# An antibody Fv against the UPF0235 protein GXY50_01220

The surface covered by this antibody Fv is largely helical, with adjoining loops, and mixes exposed charges with nonpolar patches. It belongs to the UPF0235 protein GXY50_01220 of a Syntrophomonadaceae bacterium. All structures and outcomes described here were computed, and none came from an assay.

Target sequence: MAVSVWQDGICLEIKVQPRSSRNKLVGNQQGIWKVKLTAPPVDGEANQALVSFLADIFGVSKQSVKILRGDTSKLKLVGIHGVSPGQAAEVLENLSGKK

Starting design: VH: QVQLQQSGADLVRPGASVKLSCTASGFTIGDVRLHWVKQRPEQGLEWIGRIEPADGETKYAPKFQDKATLTADTSSNTAYLQLSSLTSEDTAVYYCGRFGINSSWGQGTTLTVSS VL: DIVMTQSQKLMSTSVGDRVSITCKASQIVDNFLAWYQQKPGQSPKPLIYLASLRHTGVPDRFTGSGSGTDFTLTINNVQSDDLADYFCLQRIQFPATFGAGTKLELK

In silico complex, binder last:
Amino acid sequence: MAVSVWQDGICLEIKVQPRSSRNKLVGNQQGIWKVKLTAPPVDGEANQALVSFLADIFGVSKQSVKILRGDTSKLKLVGIHGVSPGQAAEVLENLSGKK
Amino acid sequence: QVQLQQSGADLVRPGASVKLSCTASGFTIGDVRLHWVKQRPEQGLEWIGRIEPADGETKYAPKFQDKATLTADTSSNTAYLQLSSLTSEDTAVYYCGRFGINSSWGQGTTLTVSS
Amino acid sequence: DIVMTQSQKLMSTSVGDRVSITCKASQIVDNFLAWYQQKPGQSPKPLIYLASLRHTGVPDRFTGSGSGTDFTLTINNVQSDDLADYFCLQRIQFPATFGAGTKLELK
Repeated sequence: MAVSVWQDGICLEIKVQPRSSRNKLVGNQQGIWKVKLTAPPVDGEANQALVSFLADIFGVSKQSVKILRGDTSKLKLVGIHGVSPGQAAEVLENLSGKK
Repeated sequence: QVQLQQSGADLVRPGASVKLSCTASGFTIGDVRLHWVKQRPEQGLEWIGRIEPADGETKYAPKFQDKATLTADTSSNTAYLQLSSLTSEDTAVYYCGRFGINSSWGQGTTLTVSS
Repeated sequence: DIVMTQSQKLMSTSVGDRVSITCKASQIVDNFLAWYQQKPGQSPKPLIYLASLRHTGVPDRFTGSGSGTDFTLTINNVQSDDLADYFCLQRIQFPATFGAGTKLELK
């Protein structure tokens, strides 16, 4: 599943492409969401940019967005509190161009 | 029921400062981002800035950088907009709100700056 | 700053009509476009987020469409309760910016 239930929210598997021209949710491939970020490929900066981007998308605080696994990897598991799985799926499909 | 309750209308003199409040119920402000918006009939809606109440991080529109200060107190579940060096151009209705999926807006605070 | 242009300032309509309100961004905003309704003396009411997703409680006669730079809010079967100002908002980049609004009134 592209969006999984995790605690009181969701979790997502995300592959980050840093040093892009803009922040964008590009699509999903085999259950992995691809996210382009303008931030450089330094993991701390890319992680902060990812957290802020997802927080903006879902209208939550940065503290509600947690990198659960892959802090130093382009492939990350990210948990998000305060978002229902149904709403999250709808938002992500919208941003990826499926709607 | 989610609500953002803003402070009441205020009448102030030019040159003074004012601090407007926005208190949340039904959710914790530390879990969200809060935005402030100014509305005047001739100028429409203008985004002032946003605050992350959990850590106090702010972003401002350039025209409000030296006019507005956003703060928050998570223990009282209240966000604040302080406006300094008031002029007649600051006469407006000011809203606090959340954007995105869980968008909600306060009822607005009317500020009148008059001698 | 991204300029949001609503080319129609005032639109006259009748109950039962279909109305389309447009909003054009000066730069690509992807789907980070929202629509708000505002009635006199009230705060803005959220209608649409992410260009096309309706907020909870918004009737399905309100439809958002478009992406990139060109966006449309369509109101089918206009009701008297729909007479209001309508604003678009982009939030892809700071500062977030609003359109100047489109007022919908009865003929």

Numbering runs sequentially along each chain. Binder residues are marked VH or VL, and unmarked residues belong to the target. Each step applied several swaps to the best design so far, the incumbent, and was judged against it.

At the outset, VH CDR-H1 and CDR-H2 engaged Asp56 and the stretch from Ser61 to Gln63, while CDR-H3 reached Phe58, Gln87 and Val91. VL covered Ile57 and the helix bearing Asn94, and formed a salt bridge with Arg22.

## Step 1: VH Asp31→Glu, VL Tyr49→Phe and VL Leu53→Arg

Computed binding went down sharply. VH Asp31 in CDR-H1 had hydrogen-bonded to Ser61 through its backbone, framework VL Tyr49 had grazed Val91, and VL Leu53 in CDR-L2 had rested against Glu90, Val91 and Asn94. Arginine may have been a poor partner for nonpolar Val91, but the variant could not be placed reliably, so its contacts offered no explanation.

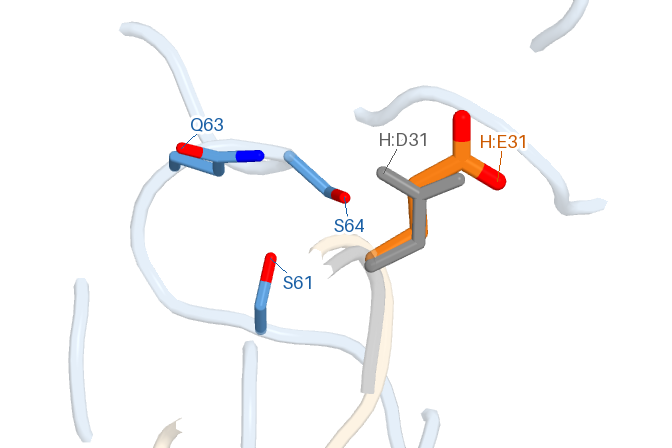
VH Asp31→Glu is shown near Ser61, Gln63 and Ser64, with the old side chain gray, the new one orange and target residues blue. In every panel, a dashed line is a polar contact in that particular model; the text goes by what most predictions agree on, which may be fewer bonds.

## Step 2: VH Asp31→Ser, VL Asn31→Ser and VL Phe32→Leu

This variant ranked worse. VH Ser31 bonded to Ser64 in place of Ser61. In CDR-L1, VL Ser31 lost the asparagine's hydrogen bonds to Asn94, and VL Leu32 only brushed Asp56, whereas the phenyl ring had covered Ile57 and Leu95. The salt bridge from VH Arg50 to Asp56 also disappeared. The smaller side chains probably left this surface underfilled.

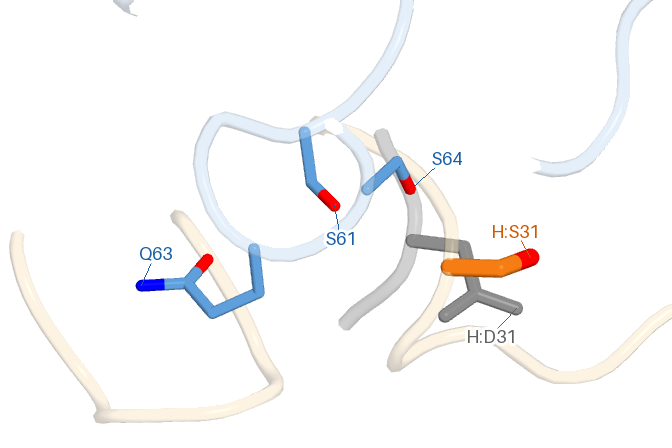
VH Asp31→Ser is drawn beside Ser61, Gln63 and Ser64.

## Step 3: VH Gly30→Met, VH Ala54→Ile and VH Arg98→His

These swaps were predicted to weaken binding. VH Met30 kept the glycine's backbone hydrogen bond to Ser61 but lost the one to Gln63. VH Ile54 lay against Gln63 much as alanine had, and VH His98 gave up a marginal contact with Gly59. The VH Arg50 salt bridge to Asp56 broke as well. Added bulk near Gln63 may have disturbed the fit while covering nothing new.

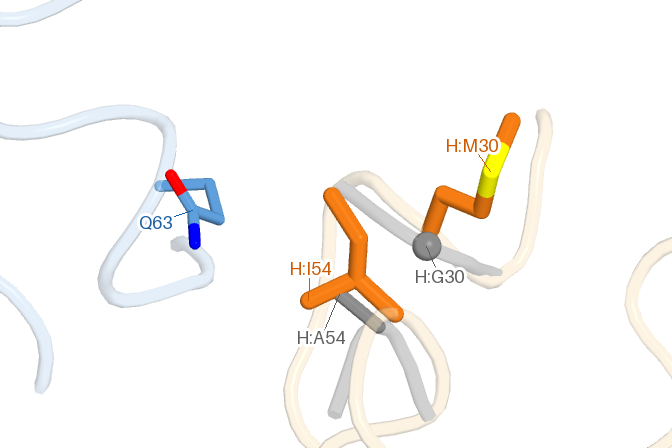
VH Gly30→Met and VH Ala54→Ile appear with Gln63.

## Step 4: VH Gly100→Met, VH Asn102→Phe and VL Asn31→Gln

The design scored above the incumbent, and all three swaps were carried forward. In CDR-H3, VH Gly100 had made no lasting contact, but methionine reached Ile57. VH Asn102 had only grazed Gly82, while phenylalanine lightly touched a broad patch including Phe58, Val60, Val83 and Gln87. VL Gln31 lost the hydrogen bonds to Asn94, and VL Arg91 exchanged a bond to the Asp56 backbone for a salt bridge. The added nonpolar coverage plausibly outweighed the lost bonds, although no swap was tested alone.

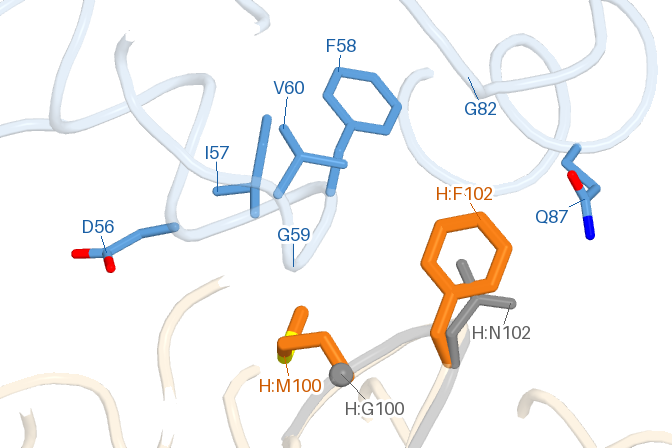
VH Asn102→Phe and VH Gly100→Met are shown with Ile57, Phe58, Val60, Gly82 and Gln87.

## Step 5: VH Asp31→Glu, VL Tyr49→Arg and VL Arg91→Phe

The result ranked far worse, and no dependable model of the complex emerged. The swaps lengthened a residue bonded to Ser61 and Gln63, put a charge where VL Tyr49 had skimmed Glu90 and Val91, and removed the VL Arg91 salt bridge to Asp56. As in step 1, VH Glu31 came together with a replacement of VL Tyr49, so their effects could not be separated.

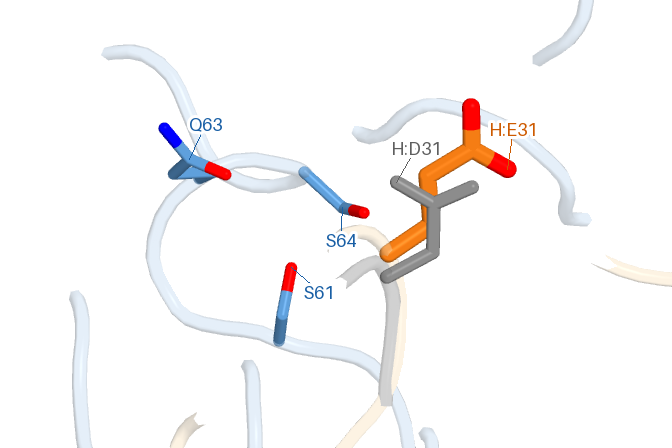
The VH Asp31→Glu swap is seen against Ser61, Gln63 and Ser64.

## Step 6: VH Ile101→Val and VL Ile92→Val

Computed binding went down. Each swap removed a single carbon. VH Ile101 had touched Phe58, Gln87 and Val91, but valine reached only Gln87. In CDR-L3, VL Val92 lost a faint contact with Arg22. Both shortenings gave up surface with no visible compensation, which may have accounted for the decline.

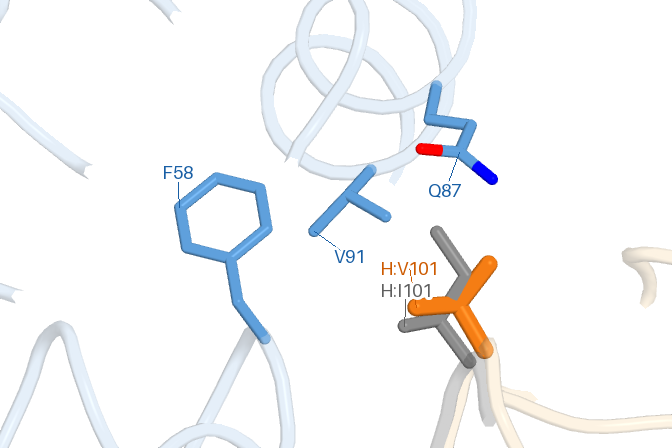
VH Ile101→Val is drawn with Phe58, Gln87 and Val91.

## Step 7: VH Arg33→Gln and VL Phe32→Tyr

This pair was predicted to strengthen binding and entered the incumbent. VH Arg33 in CDR-H1 had bonded to Ser52 and formed a salt bridge with Asp56, but it also sat close to the positive Lys62. Neutral glutamine hydrogen-bonded to Asp56 without that repulsion. VL Tyr32 preserved the aromatic cover over Ile57 and Leu95. The gain came even though VH Arg50 and VL Arg91 also lost their salt bridges to Asp56, suggesting that less crowding of positive charge mattered more than those ion pairs.

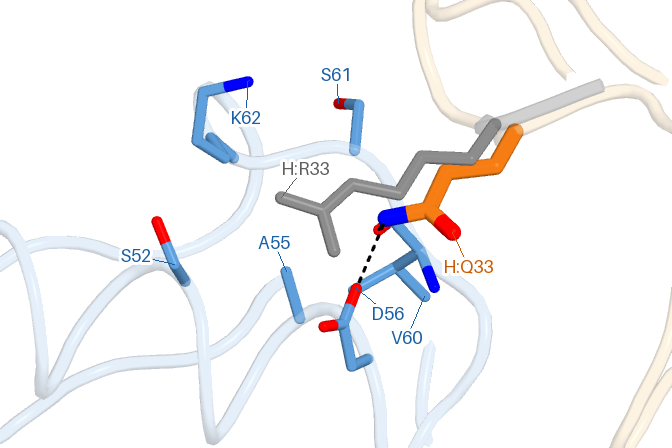
VH Arg33→Gln is shown among Ser52, Asp56, Val60 and Lys62.

## Step 8: VH Glu52→Arg, VH Arg98→Val and VL Tyr49→Trp

The variant scored far below the incumbent and had no trustworthy binding orientation. VH Glu52 in CDR-H2 had lain against Ser61 and engaged both the backbone and the charge of Lys62, so arginine there would be expected to repel the lysine. VH Arg98 and VL Tyr49 had made only glancing contacts, although a tryptophan in the framework could also have disturbed the surrounding loops.

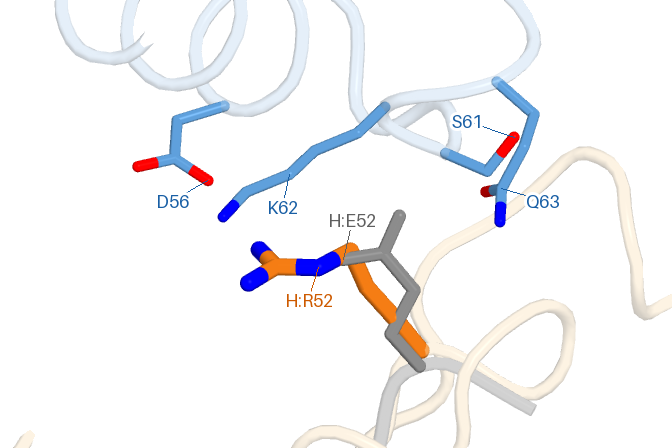
VH Glu52→Arg appears beside Asp56, Ser61, Lys62 and Gln63.

## Step 9: VH Glu52→Asp, VH Phe102→Tyr and VL Asp30→Tyr

The combination ranked worse. VH Asp52 kept the Lys62 salt bridge and added a hydrogen bond to Ser61. VH Tyr102 stayed against Val83 and gained bonds to Gln87 and the Ser84 backbone. VL Tyr30 lay against Arg22 and hydrogen-bonded to it, but could not reproduce the aspartate's salt bridge. That loss, or the cost of burying new polar groups, may have told, but the contacts did not clearly explain the result.

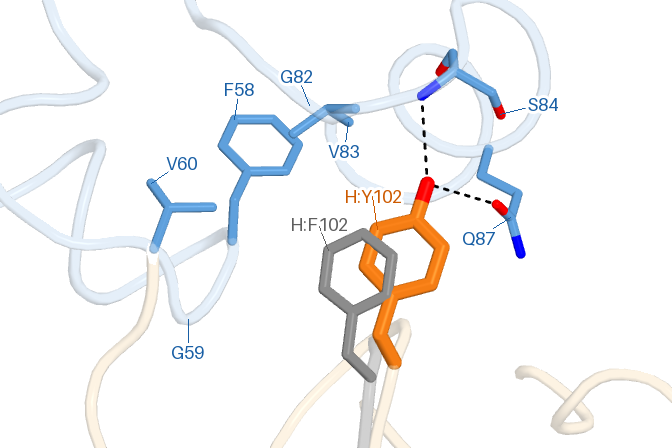
VH Phe102→Tyr is shown with Val60, Val83, Ser84 and Gln87.

## Step 10: VH Ile101→Val, VL Arg91→Ser and VL Ile92→Phe

Computed binding went up, and this design became the incumbent. VH Ile101 had by then been resting only on Gln87, a contact that valine kept, so the shortening probably cost less than in step 6. VL Arg91 had leaned on Asp56 without a salt bridge, and serine withdrew from the target. VL Phe92 touched Arg22 as lightly as isoleucine had. Elsewhere, VH Arg50 regained its salt bridge to Asp56, and VH Gln33 settled against Gly59 and Val60. Removing a competing arginine may have allowed this closer fit.

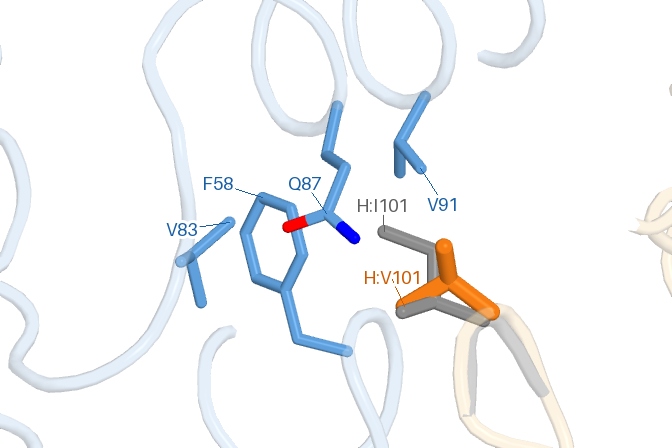
VH Ile101→Val is seen with Phe58, Val83, Gln87 and Val91.

## Step 11: VH Ala54→Val and VL Asp30→Lys

A large weakening of binding was predicted. VL Asp30 had formed salt bridges with Arg22 and Lys24, whereas lysine brought a like charge up to Arg22. VH Val54 still touched Gln63, but nearby VH Gly30 lost its bond to that residue and VH Asp55 lost its salt bridge to Lys62. Charge reversal was the likeliest cause, with crowding near Gln63 perhaps adding to it.

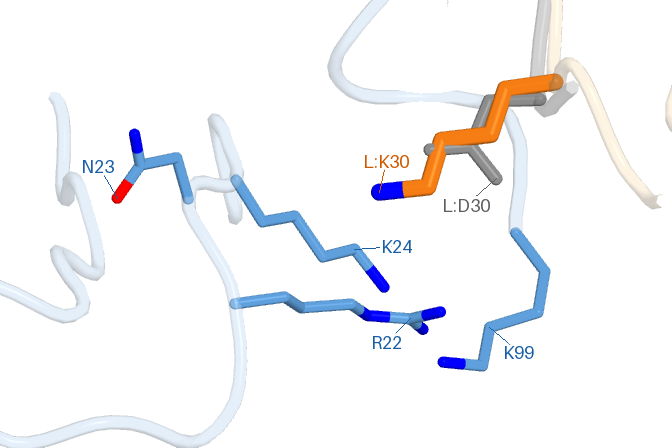
VL Asp30→Lys is drawn near Arg22, Lys24 and Lys99.

## Step 12: VH Gly30→Leu, VH Glu52→Gln and VL Leu50→Tyr

This design ranked far worse. VH Leu30 lost the backbone bonds to Ser61 and Gln63. VH Gln52 kept the glutamate's other contacts but could not form its salt bridge with Lys62. In CDR-L2, VL Tyr50 still covered Val91 and Leu95 and newly bonded to Ile57, while losing the bond to Asn94. The salt bridges of VH Arg50 and VH Asp55 also broke, so the losses on the VH side probably outweighed the new Ile57 contact.

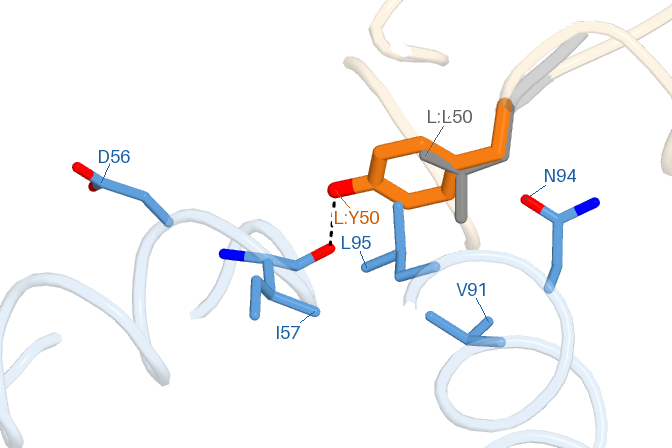
VL Leu50→Tyr is shown with Ile57, Val91, Asn94 and Leu95.

## Step 13: VH Phe99→Leu, VL Leu53→Phe and VL Phe92→Tyr

Computed binding went down steeply, despite modest changes at the swapped positions. VL Phe53 met Glu90 and Asn94 as leucine had, VL Tyr92 gained a hydrogen bond to Arg22, and VH Leu99 lost only a slight touch on Gly59. However, VH Met100 came away from Gly59, and VH Phe102 from Val60 and Val83. The ring of VH Phe99 may have been holding CDR-H3 in shape.

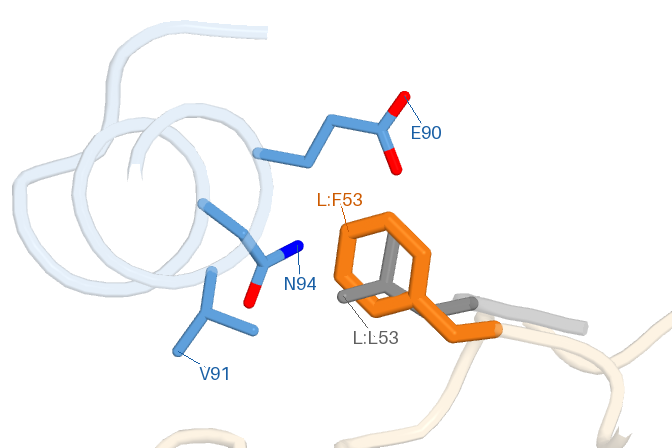
VL Leu53→Phe appears against Glu90, Val91 and Asn94.

## Step 14: VH Gly30→Ser, VH Glu52→Tyr and VH Phe102→Ser

These swaps scored far below the incumbent. VH Ser30 lost the bond to Gln63. VH Tyr52 hydrogen-bonded to Asp56 but gave up the salt bridge and backbone bond to Lys62, and VH Arg50 parted from Asp56. VH Ser102 no longer reached Val60, Val83 or Gln87. Losing charge pairing and nonpolar packing together plausibly explained the size of the drop.

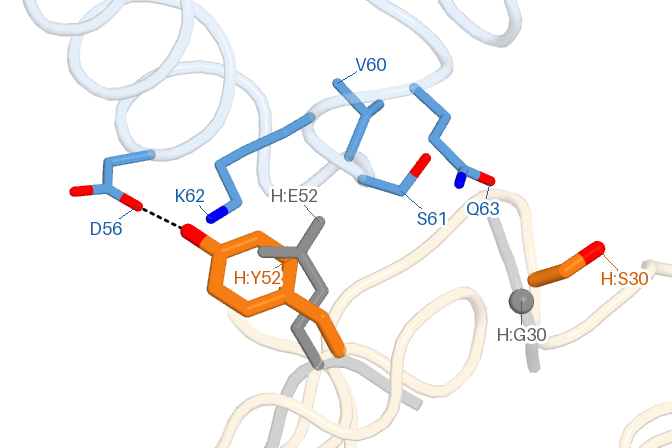
VH Glu52→Tyr and VH Gly30→Ser are drawn with Asp56, Ser61, Lys62 and Gln63.

## Step 15: VH Arg50→Asn, VL Asp30→Thr and VL Leu50→Ile

The changes were predicted to weaken binding greatly. VH Asn50, short and neutral, made no contact in place of the Asp56 salt bridge. VL Thr30 let go of Arg22 and Lys24 and merely brushed Lys99. VL Ile50 stayed on Val91 and Leu95 but lost the backbone bond to Asn94. VH Asp55 also released Lys62, and the loss of ion pairs in both chains probably dominated.

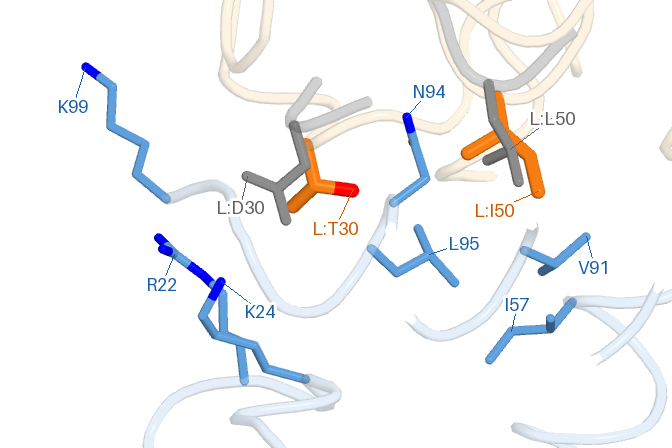
VL Leu50→Ile and VL Asp30→Thr are shown with Arg22, Lys24, Val91, Asn94, Leu95 and Lys99.

## What the target asked of a binder

The best design was the one from step 10, which ranked far better than the start and had a confidently predicted interface. It carried Gln33, Met100, Val101 and Phe102 in VH, and Gln31, Tyr32, Ser91 and Phe92 in VL.

Final design: VH: QVQLQQSGADLVRPGASVKLSCTASGFTIGDVQLHWVKQRPEQGLEWIGRIEPADGETKYAPKFQDKATLTADTSSNTAYLQLSSLTSEDTAVYYCGRFMVFSSWGQGTTLTVSS VL: DIVMTQSQKLMSTSVGDRVSITCKASQIVDQYLAWYQQKPGQSPKPLIYLASLRHTGVPDRFTGSGSGTDFTLTINNVQSDDLADYFCLQSFQFPATFGAGTKLELK

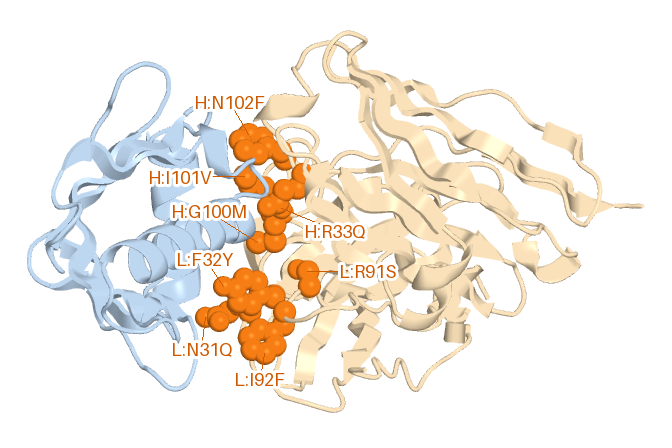
The whole final complex is shown with the target pale blue, the binder pale orange and the side chains that differ from the start as orange spheres.

Because swaps came in groups, the preference at any one position remained an inference. The predictions favored acids opposite the target's basic residues: VH Glu52, Asp55 and Glu57 around Lys62, and VL Asp30 facing Arg22 and Lys24. Asp56 appeared best served by VH Arg50 and a neutral VH Gln33, with a small residue at VL 91.

They also favored large nonpolar or aromatic side chains over the hydrophobic patches: VH Met100 and VL Tyr32 on Ile57, and VH Phe102 on Val60 and Val83, possibly supported by VH Phe99. VL Leu50 and Leu53 suited the helix running from Glu90 to Leu95. Near Ser61 and Gln63, the better designs kept VH Gly30 and Ala54 small and retained VH Asp31.

The predictions disfavored positive charge facing Lys62 or Arg22, added bulk beside Gln63, and trading established salt bridges for extra hydrogen bonds. They also argued for keeping framework VL Tyr49, since every variant that replaced it lacked a reliable model of the complex.